# Antibody variants against the BclA C-terminal domain

The starting design is an antibody Fv that sits on a loop-rich, largely hydrophobic face of its target, a BclA C-terminal domain-containing protein from Bacillota.

Target: MILGGTNIPLSNNQSLGNFTVNASNDIFTIPVTGRYHLTYQVNTTTSLLAGTRLLLNASTPIPGSIFSPTLSTSNYSNNLITNLNAGNTISLQLFGILSVVNLVGGGSTGASLTIIRID

Starting design: VH: EVQLVQSGAEVKKPGASVKVSCKASGYTSTRSYDHWVRQAPGQGLEWIGGIFPISGETKYRRKFQGRVTMTADTSTSTVYMELSSLRSEDTAVYYCTRIDMDSPFGELEYWGQGTLVTVSS VL: DVQVTQSPSSLSASVGDRVTITCRSSQSISSILGYYLLSWYLHKPGKAPQLLIYGASNRASGVPDRFSGSGSGTDFTLTISSLQPEDFATYYCLQRYNYRGTFGQGTKVEIK

The two are predicted to dock like this:
């Protein structure tokens, strides 16, 4: 069963190094076992009561990555430090979708994901 | 597991009001969008409206605007629907149902048992 | 408001038959990556409705493999590949839009 919500494609301005990404630009593979700083943002054109999270290996929400606002917002962000293994995958997911969702465009960042190995 | 338990059946006269309650028990998310749906005899399901309990924000179907009021009491995990100026065509089984904004489905997963409201003179 | 038309309104079928029910929305409503806010429910007299399909094509937990959903844009289909005795019920699609929802009229599946 696929966990509810949808993966956000992150096709623009990629700087992957040794990371790999799938054809849809929404699943990123960790190249080296280590401790990672993960940060993301999602900017929608209208305020929504949705949520964002990072999924480990397509199905497991990463503890500490979940942002579940109690009021409608157009900006969703979080950051955390966690251990990841080589071959793990990371995806950024929008969930709790109750209406049409559009991301900000026109030169503004609609969504971003940064994954940095600390050690 | 989440359970939605509704108040008991009601018999009302035309022109009166009815208030139906729906209490959530078990593990519940603080982020939910709760709805009311009815089914009149021989008819299909009809969406009435919904409420975000944490903020109190409501969305009503246009047909019910002005006659329906939905409220929430987060301290008791209870939502209410009040329907005024009752008519015989308001006779129906009224269901509460919940979208848990943090659940895997993001859809109407949890349903109350239904409350029969009968409007007769 | 979004209008939702479901067809047929009723059908008669035998155990083992393949059953197809369609749902048409007056507007194409999708979210990011074409995720559709279209769901299917089973309803039996005296019981609460039960979620079968969400996001147009995903089976809810515990729903048998014989149920499948498909479609996009304005046209959606629920298929029961081999009808079982417990599948005789009324089926509804629900289109959600802008925090609101519209049910189709329902399809009653009766034993032949």
């Amino acid at each position: 069963m696929i966990l509810g919500g949808t993966n956000i494609p992150l096709s623009n301005n990629q700087s992957l190094g040794n990371f790999t990404v799938n054809a849809s630009n929404d699943i990123f593979t960790i190249p080296v076992t280590g401790r990672y700083h993960l940060t993301y943002q999602v900017n929608t054109t209208t305020s929504l009561l949705a949520g964002t999270r990072l999924l480990l290996n397509a199905s497991t929400p990463i503890p500490g990555s979940i942002f579940s606002p109690t009021l409608s917002t157009s900006n969703y962000s979080n950051n955390l430090i966690t251990n990841l293994n080589a071959g793990n995958t990371i995806s950024l997911q929008l969930f709790g979708i109750l209406s049409v969702v559009n991301l900000v465009g026109g030169g503004s960042t609609g969504a971003s994901l940064t994954i940095i190995r600390i050690d | 597991e989440v359970q939605l338990v509704q108040s008991g059946a009601e018999v009302k006269k035309p022109g009166a009001s009815v208030k139906v309650s729906c209490k959530a028990s078990g593990y519940t998310s603080t982020r939910s969008y709760d709805h009311w749906v009815r089914q009149a005899p021989g008819q299909g399901l009809e969406w009435i409206g919904g409420i975000f309990p944490i903020s109190g924000e409501t969305k009503y179907r246009r047909k019910f605007q002005g006659r329906v009021t939905m409220t929430a009491d987060t301290s008791t995990s209870t939502v209410y629907m009040e329907l005024s100026s009752l008519r015989s065509e308001d006779t129906a089984v009224y269901y509460c149902t919940r979208i848990d904004m943090d659940s895997p489905f993001g859809e109407l997963e949890y349903w109350g048992q239904g409350t029969l409201v009968t409007v007769s003179s | 408001d979004v209008q939702v038309t479901q067809s047929p309104s009723s059908l008669s079928a035998s155990v083992g038959d393949r059953v197809t029910i369609t749902c048409r929305s007056s507007q194409s409503i999708s979210s990011i990556l074409g995720y559709y806010l279209l769901s299917w429910y089973l309803h039996k007299p005296g019981k609460a409705p039960q979620l079968l399909i969400y996001g147009a094509s995903n089976r809810a937990s515990g729903v048998p493999d014989r149920f499948s959903g498909s479609g996009s844009g304005t046209d959606f289909t629920l298929t029961i590949s081999s009808l079982q005795p417990e599948d005789f019920a009324t089926y509804y699609c629900l289109q959600r839009y802008n925090y609101r929802g519209t049910f189709g009229q329902g399809t009653k599946v009766e034993i032949k």

Numbering is sequential along each chain, and antibody residues are marked heavy or light. Heavy Y33, F52, I99 and M101 gather with light Y99 around target L98. Heavy I54 rests against target T70, while light S31 hydrogen-bonds to the backbone of target V101. All structures and binding effects here are computed, with no experimental measurements behind them.

## 1. Light position 96

R to W at light position 96, in CDR-L3, is favored by the calculation and enters the working design. The arginine hydrogen-bonds to the backbone of target I97, whereas the tryptophan lies against target L98, which light L37 now also contacts. Enclosing this leucine is probably worth more than the lost bond.

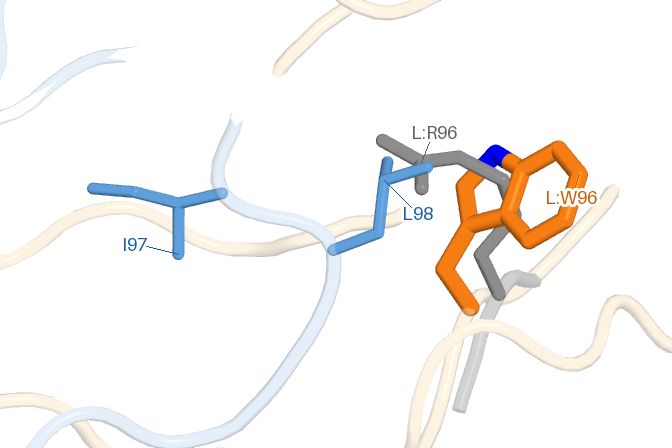
Light R to W at position 96 beside target I97 and L98, with the old side chain gray, the new one orange and target residues blue. Throughout, dashed lines are the polar contacts of just the one model drawn; the discussion ignores those that don't recur across predictions.

## 2. Heavy positions 101 and 108

M to F at position 101 with L to K at position 108, both in heavy CDR-H3, ranks better, and both edits carry forward. The methionine touches target G96. In a shifted pose, the phenylalanine reaches target G4, F95, G96 and L98, and its backbone hydrogen-bonds to target R53. Heavy 108 makes no consistent contact either way, so the ring is the likelier contributor, though this variant cannot separate the edits.

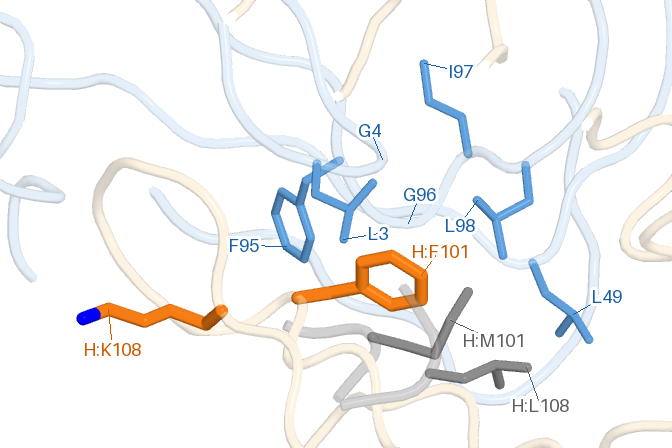
Heavy M to F at position 101 and L to K at position 108, with target G4, F95, G96 and L98.

## 3. Light position 96

W back to R at light position 96 is computed to be unfavorable, so tryptophan stays. The arginine only grazes target L98, and the pose shifts. New backbone bonds from CDR-H3 to target G96 apparently cannot replace an aromatic face against the leucine.

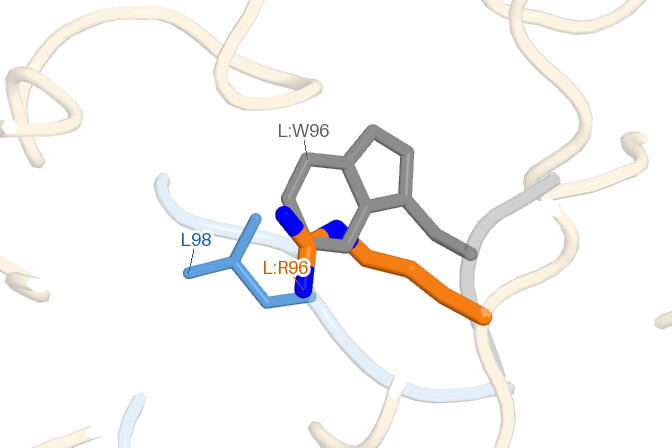
Light W to R at position 96 beside target L98.

## 4. Heavy position 101

For F to R at heavy position 101, the predicted effect is strongly negative. The arginine touches target L49 and hydrogen-bonds to the backbones of target L49 and G96, but the pose moves and the ring's packing against target G4, F95 and L98 is gone. A flexible, charged side chain seems poorly suited to this nonpolar patch.

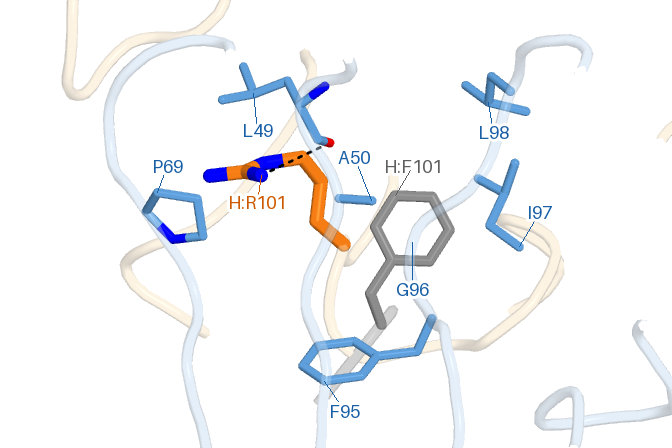
Heavy F to R at position 101 among target L49, F95, G96 and L98.

## 5. Light positions 32 and 33

Pairing I to K at position 32 with L to V at position 33, in light CDR-L1, ranks far worse than the working design. Light 32 still touches target N102, though its backbone bond moves to target V101, and light 33 keeps target T6, V101 and L103. Light Y35 loses target V101, and some CDR-H3 contacts disappear. These modest changes do not readily explain so large a drop, and neither edit can be singled out.

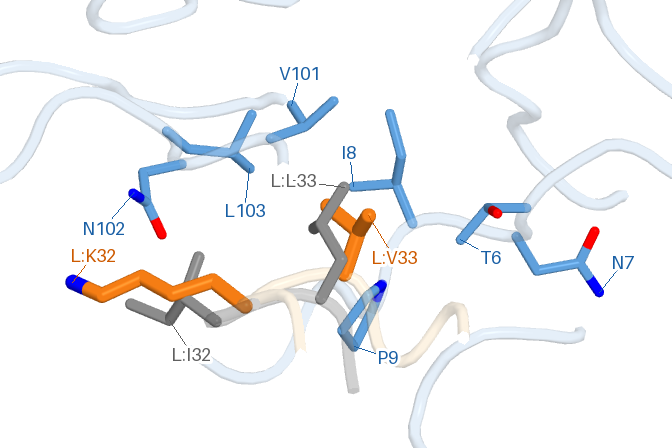
Light I to K at position 32 and L to V at position 33, near target T6, V101, N102 and L103.

## 6. Light position 31

S to Y at light position 31 makes the variant less likely to bind, by the model. Serine's hydrogen bond to the backbone of target V101 gives way to a glancing contact with target V100, and light I32 loses its bond to target N102. A small hydroxyl side chain probably lets CDR-L1 approach in a way the bulky ring cannot.

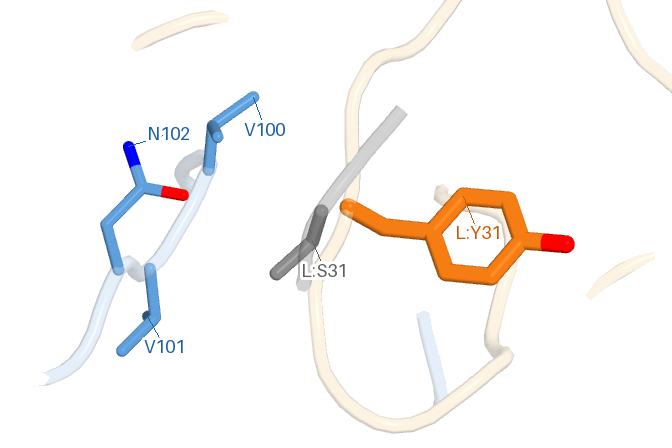
Light S to Y at position 31 beside target V100, V101 and N102.

## 7. Light positions 37 and 39

L to Y at position 37 plus S to Y at position 39, in light CDR-L1, is disfavored by the calculation. Light Y37 keeps the leucine's contacts with target L98 and S99, adding target I97 and a bond to the S99 backbone. Light 39 stays marginal, brushing target L98 instead of L3. Meanwhile light I32 loses its bond to target N102 and light Y35 loses target I97, suggesting that the combined bulk unsettles the loop.

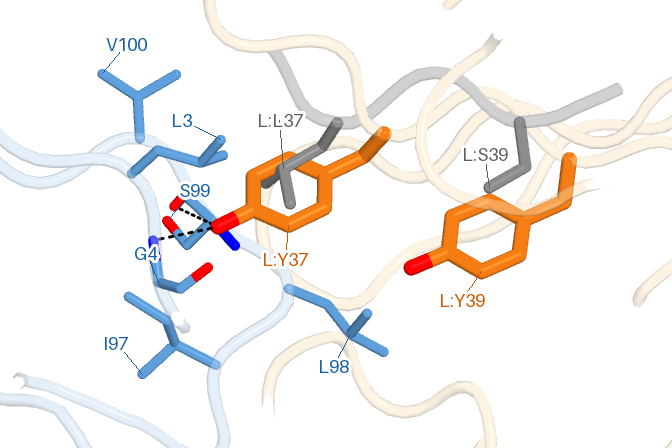
Light L to Y at position 37 and S to Y at position 39, with target L3, I97, L98 and S99.

## 8. Heavy position 54

I to P at heavy position 54, in CDR-H2, has a positive predicted effect and joins the working design. Both residues rest on target T70, so the differences lie elsewhere. Heavy S55 gains target L71, heavy Y33 gains target L49, and heavy R31 bonds to the backbone of target A50, although some CDR-H3 contacts are lost. Proline's restricted backbone may hold the loop in a shape that seats its neighbors well.

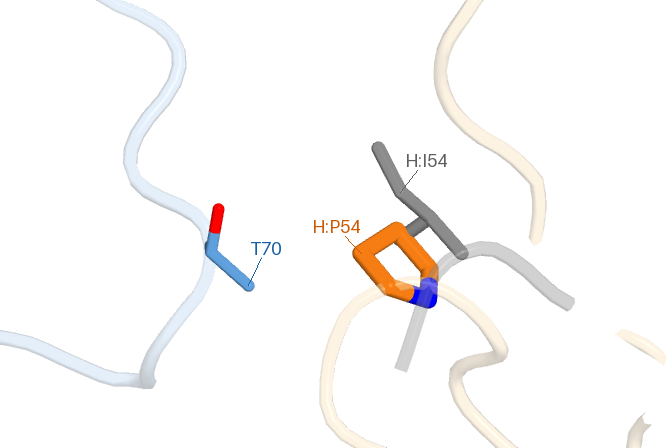
Heavy I to P at position 54 beside target T70.

## 9. Heavy position 54

The variant with P to Y at heavy position 54 ranks far worse. Unlike proline, tyrosine finds no stable contact with the target, and heavy Y33 and S55 lose target L49 and L71, respectively. The ring may be too large to settle beside target T70.

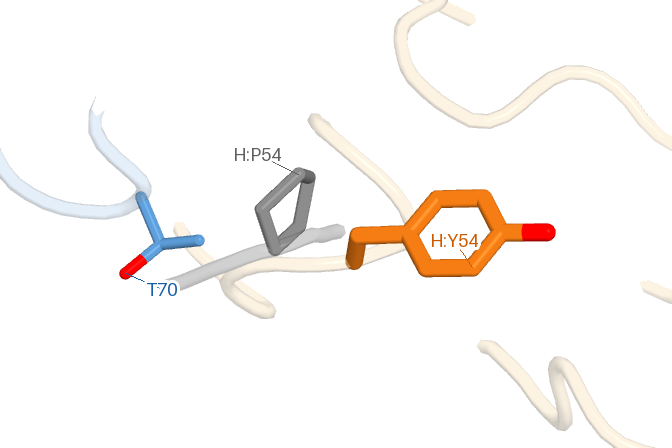
Heavy P to Y at position 54, with target T70.

## 10. Heavy position 54

P to H at heavy position 54 is computed to be strongly unfavorable. Contact with target T70 disappears, as do the same heavy Y33 and S55 contacts, despite gains at target F95 and M1. With a smaller aromatic ring faring poorly too, the site appears to prefer a compact aliphatic residue.

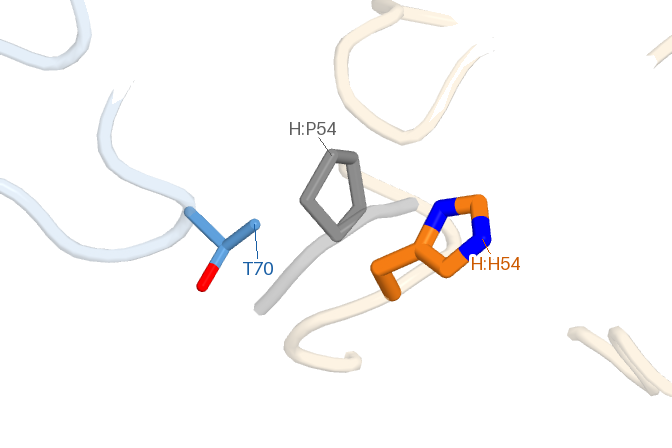
Heavy P to H at position 54, with target T70.

## 11. Heavy position 106

For G to P at heavy position 106, in CDR-H3, the predicted effect is about neutral, and the working design keeps glycine. The glycine only skims target L3 and G4, and proline makes no lasting contact, so little seems to be at stake in this swap.

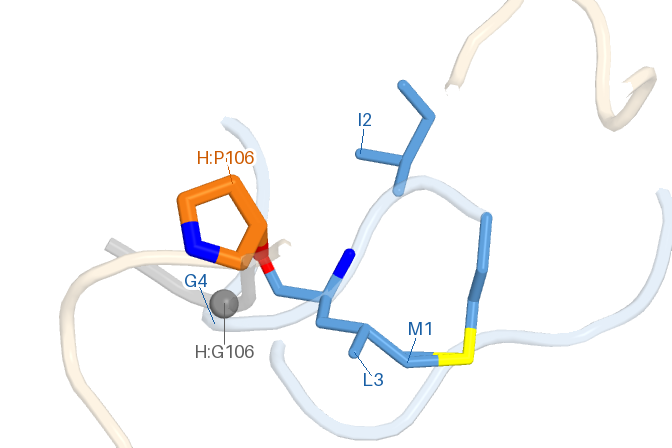
Heavy G to P at position 106, with target M1, I2, L3 and G4.

## 12. Heavy positions 52 and 106

Together, F to L at heavy position 52 and G to N at heavy position 106 are strongly disfavored by the calculation. Leucine keeps the phenylalanine's contact with target L49, while asparagine, replacing the marginal glycine, engages nothing consistently. However, heavy Y33, P54 and S55 lose target L49, T70 and L71, respectively. The ring may brace CDR-H2, but an effect of the asparagine cannot be excluded.

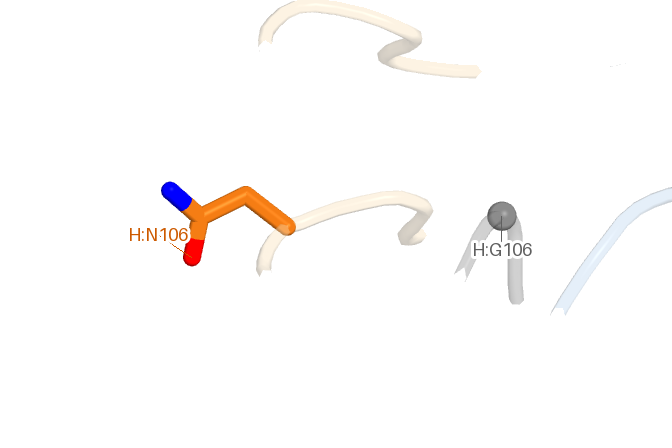
Heavy G to N at position 106, with the old binder laid onto the new pose and no target residue close enough to draw.

## 13. Heavy position 52 and light position 33

With F to N at heavy position 52 and L to I at light position 33, the variant is far less likely to bind, by the model. Asparagine still touches target L49, but heavy P54 again loses target T70. Isoleucine retains target V101 while giving up the leucine's reach to target T6 and P9. The missing ring, the altered branching or both could be responsible.

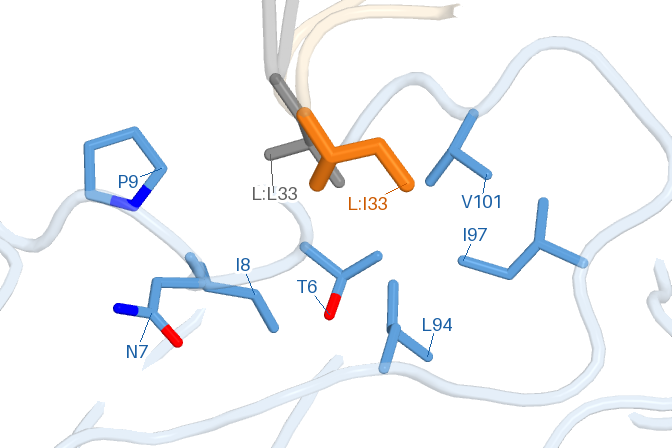
Light L to I at position 33, with target T6, P9 and V101.

## 14. Heavy position 101

F to V at heavy position 101 ranks far worse than the working design. Phenylalanine lies against target G96 and L98, whereas valine scarcely reaches target F95 and G96. Heavy R31 also loses its bonds to the backbones of target L49 and A50. Hydrophobicity alone seems insufficient here without the size to span the gap.

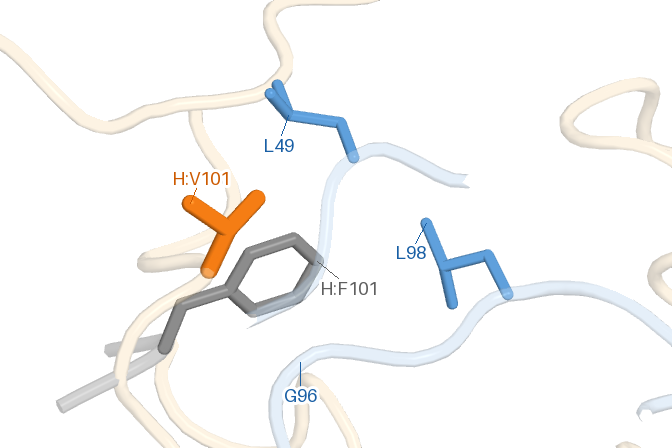
Heavy F to V at position 101, with target L49, G96 and L98.

## What this target wants from a binder

The best design is variant 8, which carries light W96 and heavy P54, F101 and K108. It ranks far better than the start, and its interface is predicted with moderate confidence.

Final design: VH: EVQLVQSGAEVKKPGASVKVSCKASGYTSTRSYDHWVRQAPGQGLEWIGGIFPPSGETKYRRKFQGRVTMTADTSTSTVYMELSSLRSEDTAVYYCTRIDFDSPFGEKEYWGQGTLVTVSS VL: DVQVTQSPSSLSASVGDRVTITCRSSQSISSILGYYLLSWYLHKPGKAPQLLIYGASNRASGVPDRFSGSGSGTDFTLTISSLQPEDFATYYCLQWYNYRGTFGQGTKVEIK

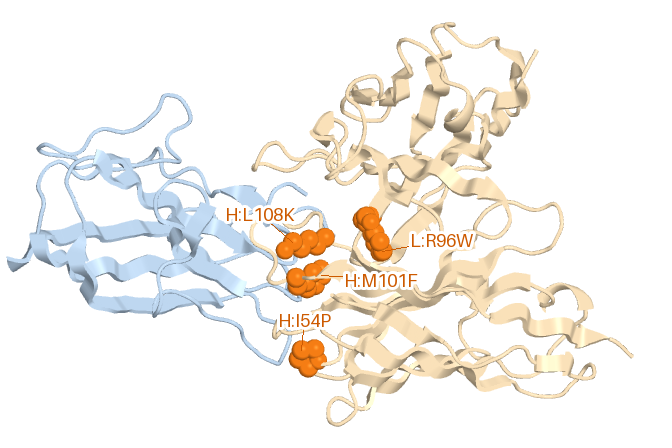
The final complex, with the target pale blue, the binder pale orange and side chains that differ from the start as orange spheres.

The predictions favor a hydrophobic enclosure around target L98, built from heavy Y33, I99 and F101 and light L37, W96 and Y99. Large aromatic side chains do best among those tried at light 96 and heavy 101. Arginine is disfavored at both, even when it makes hydrogen bonds, and valine appears too short at heavy 101.

Around that center, the calculation prefers proline at heavy 54 against target T70, and a small hydrogen-bonding serine at light 31 against the target backbone. Keeping heavy F52 and light I32, L33, L37 and S39 is also favored, though that evidence comes only from paired edits. Heavy 106 and 108 contribute little direct contact. By the model, aromatic bulk is best avoided at heavy 54 and light 31, and best placed at heavy 101 and light 96, where it can cover target L98.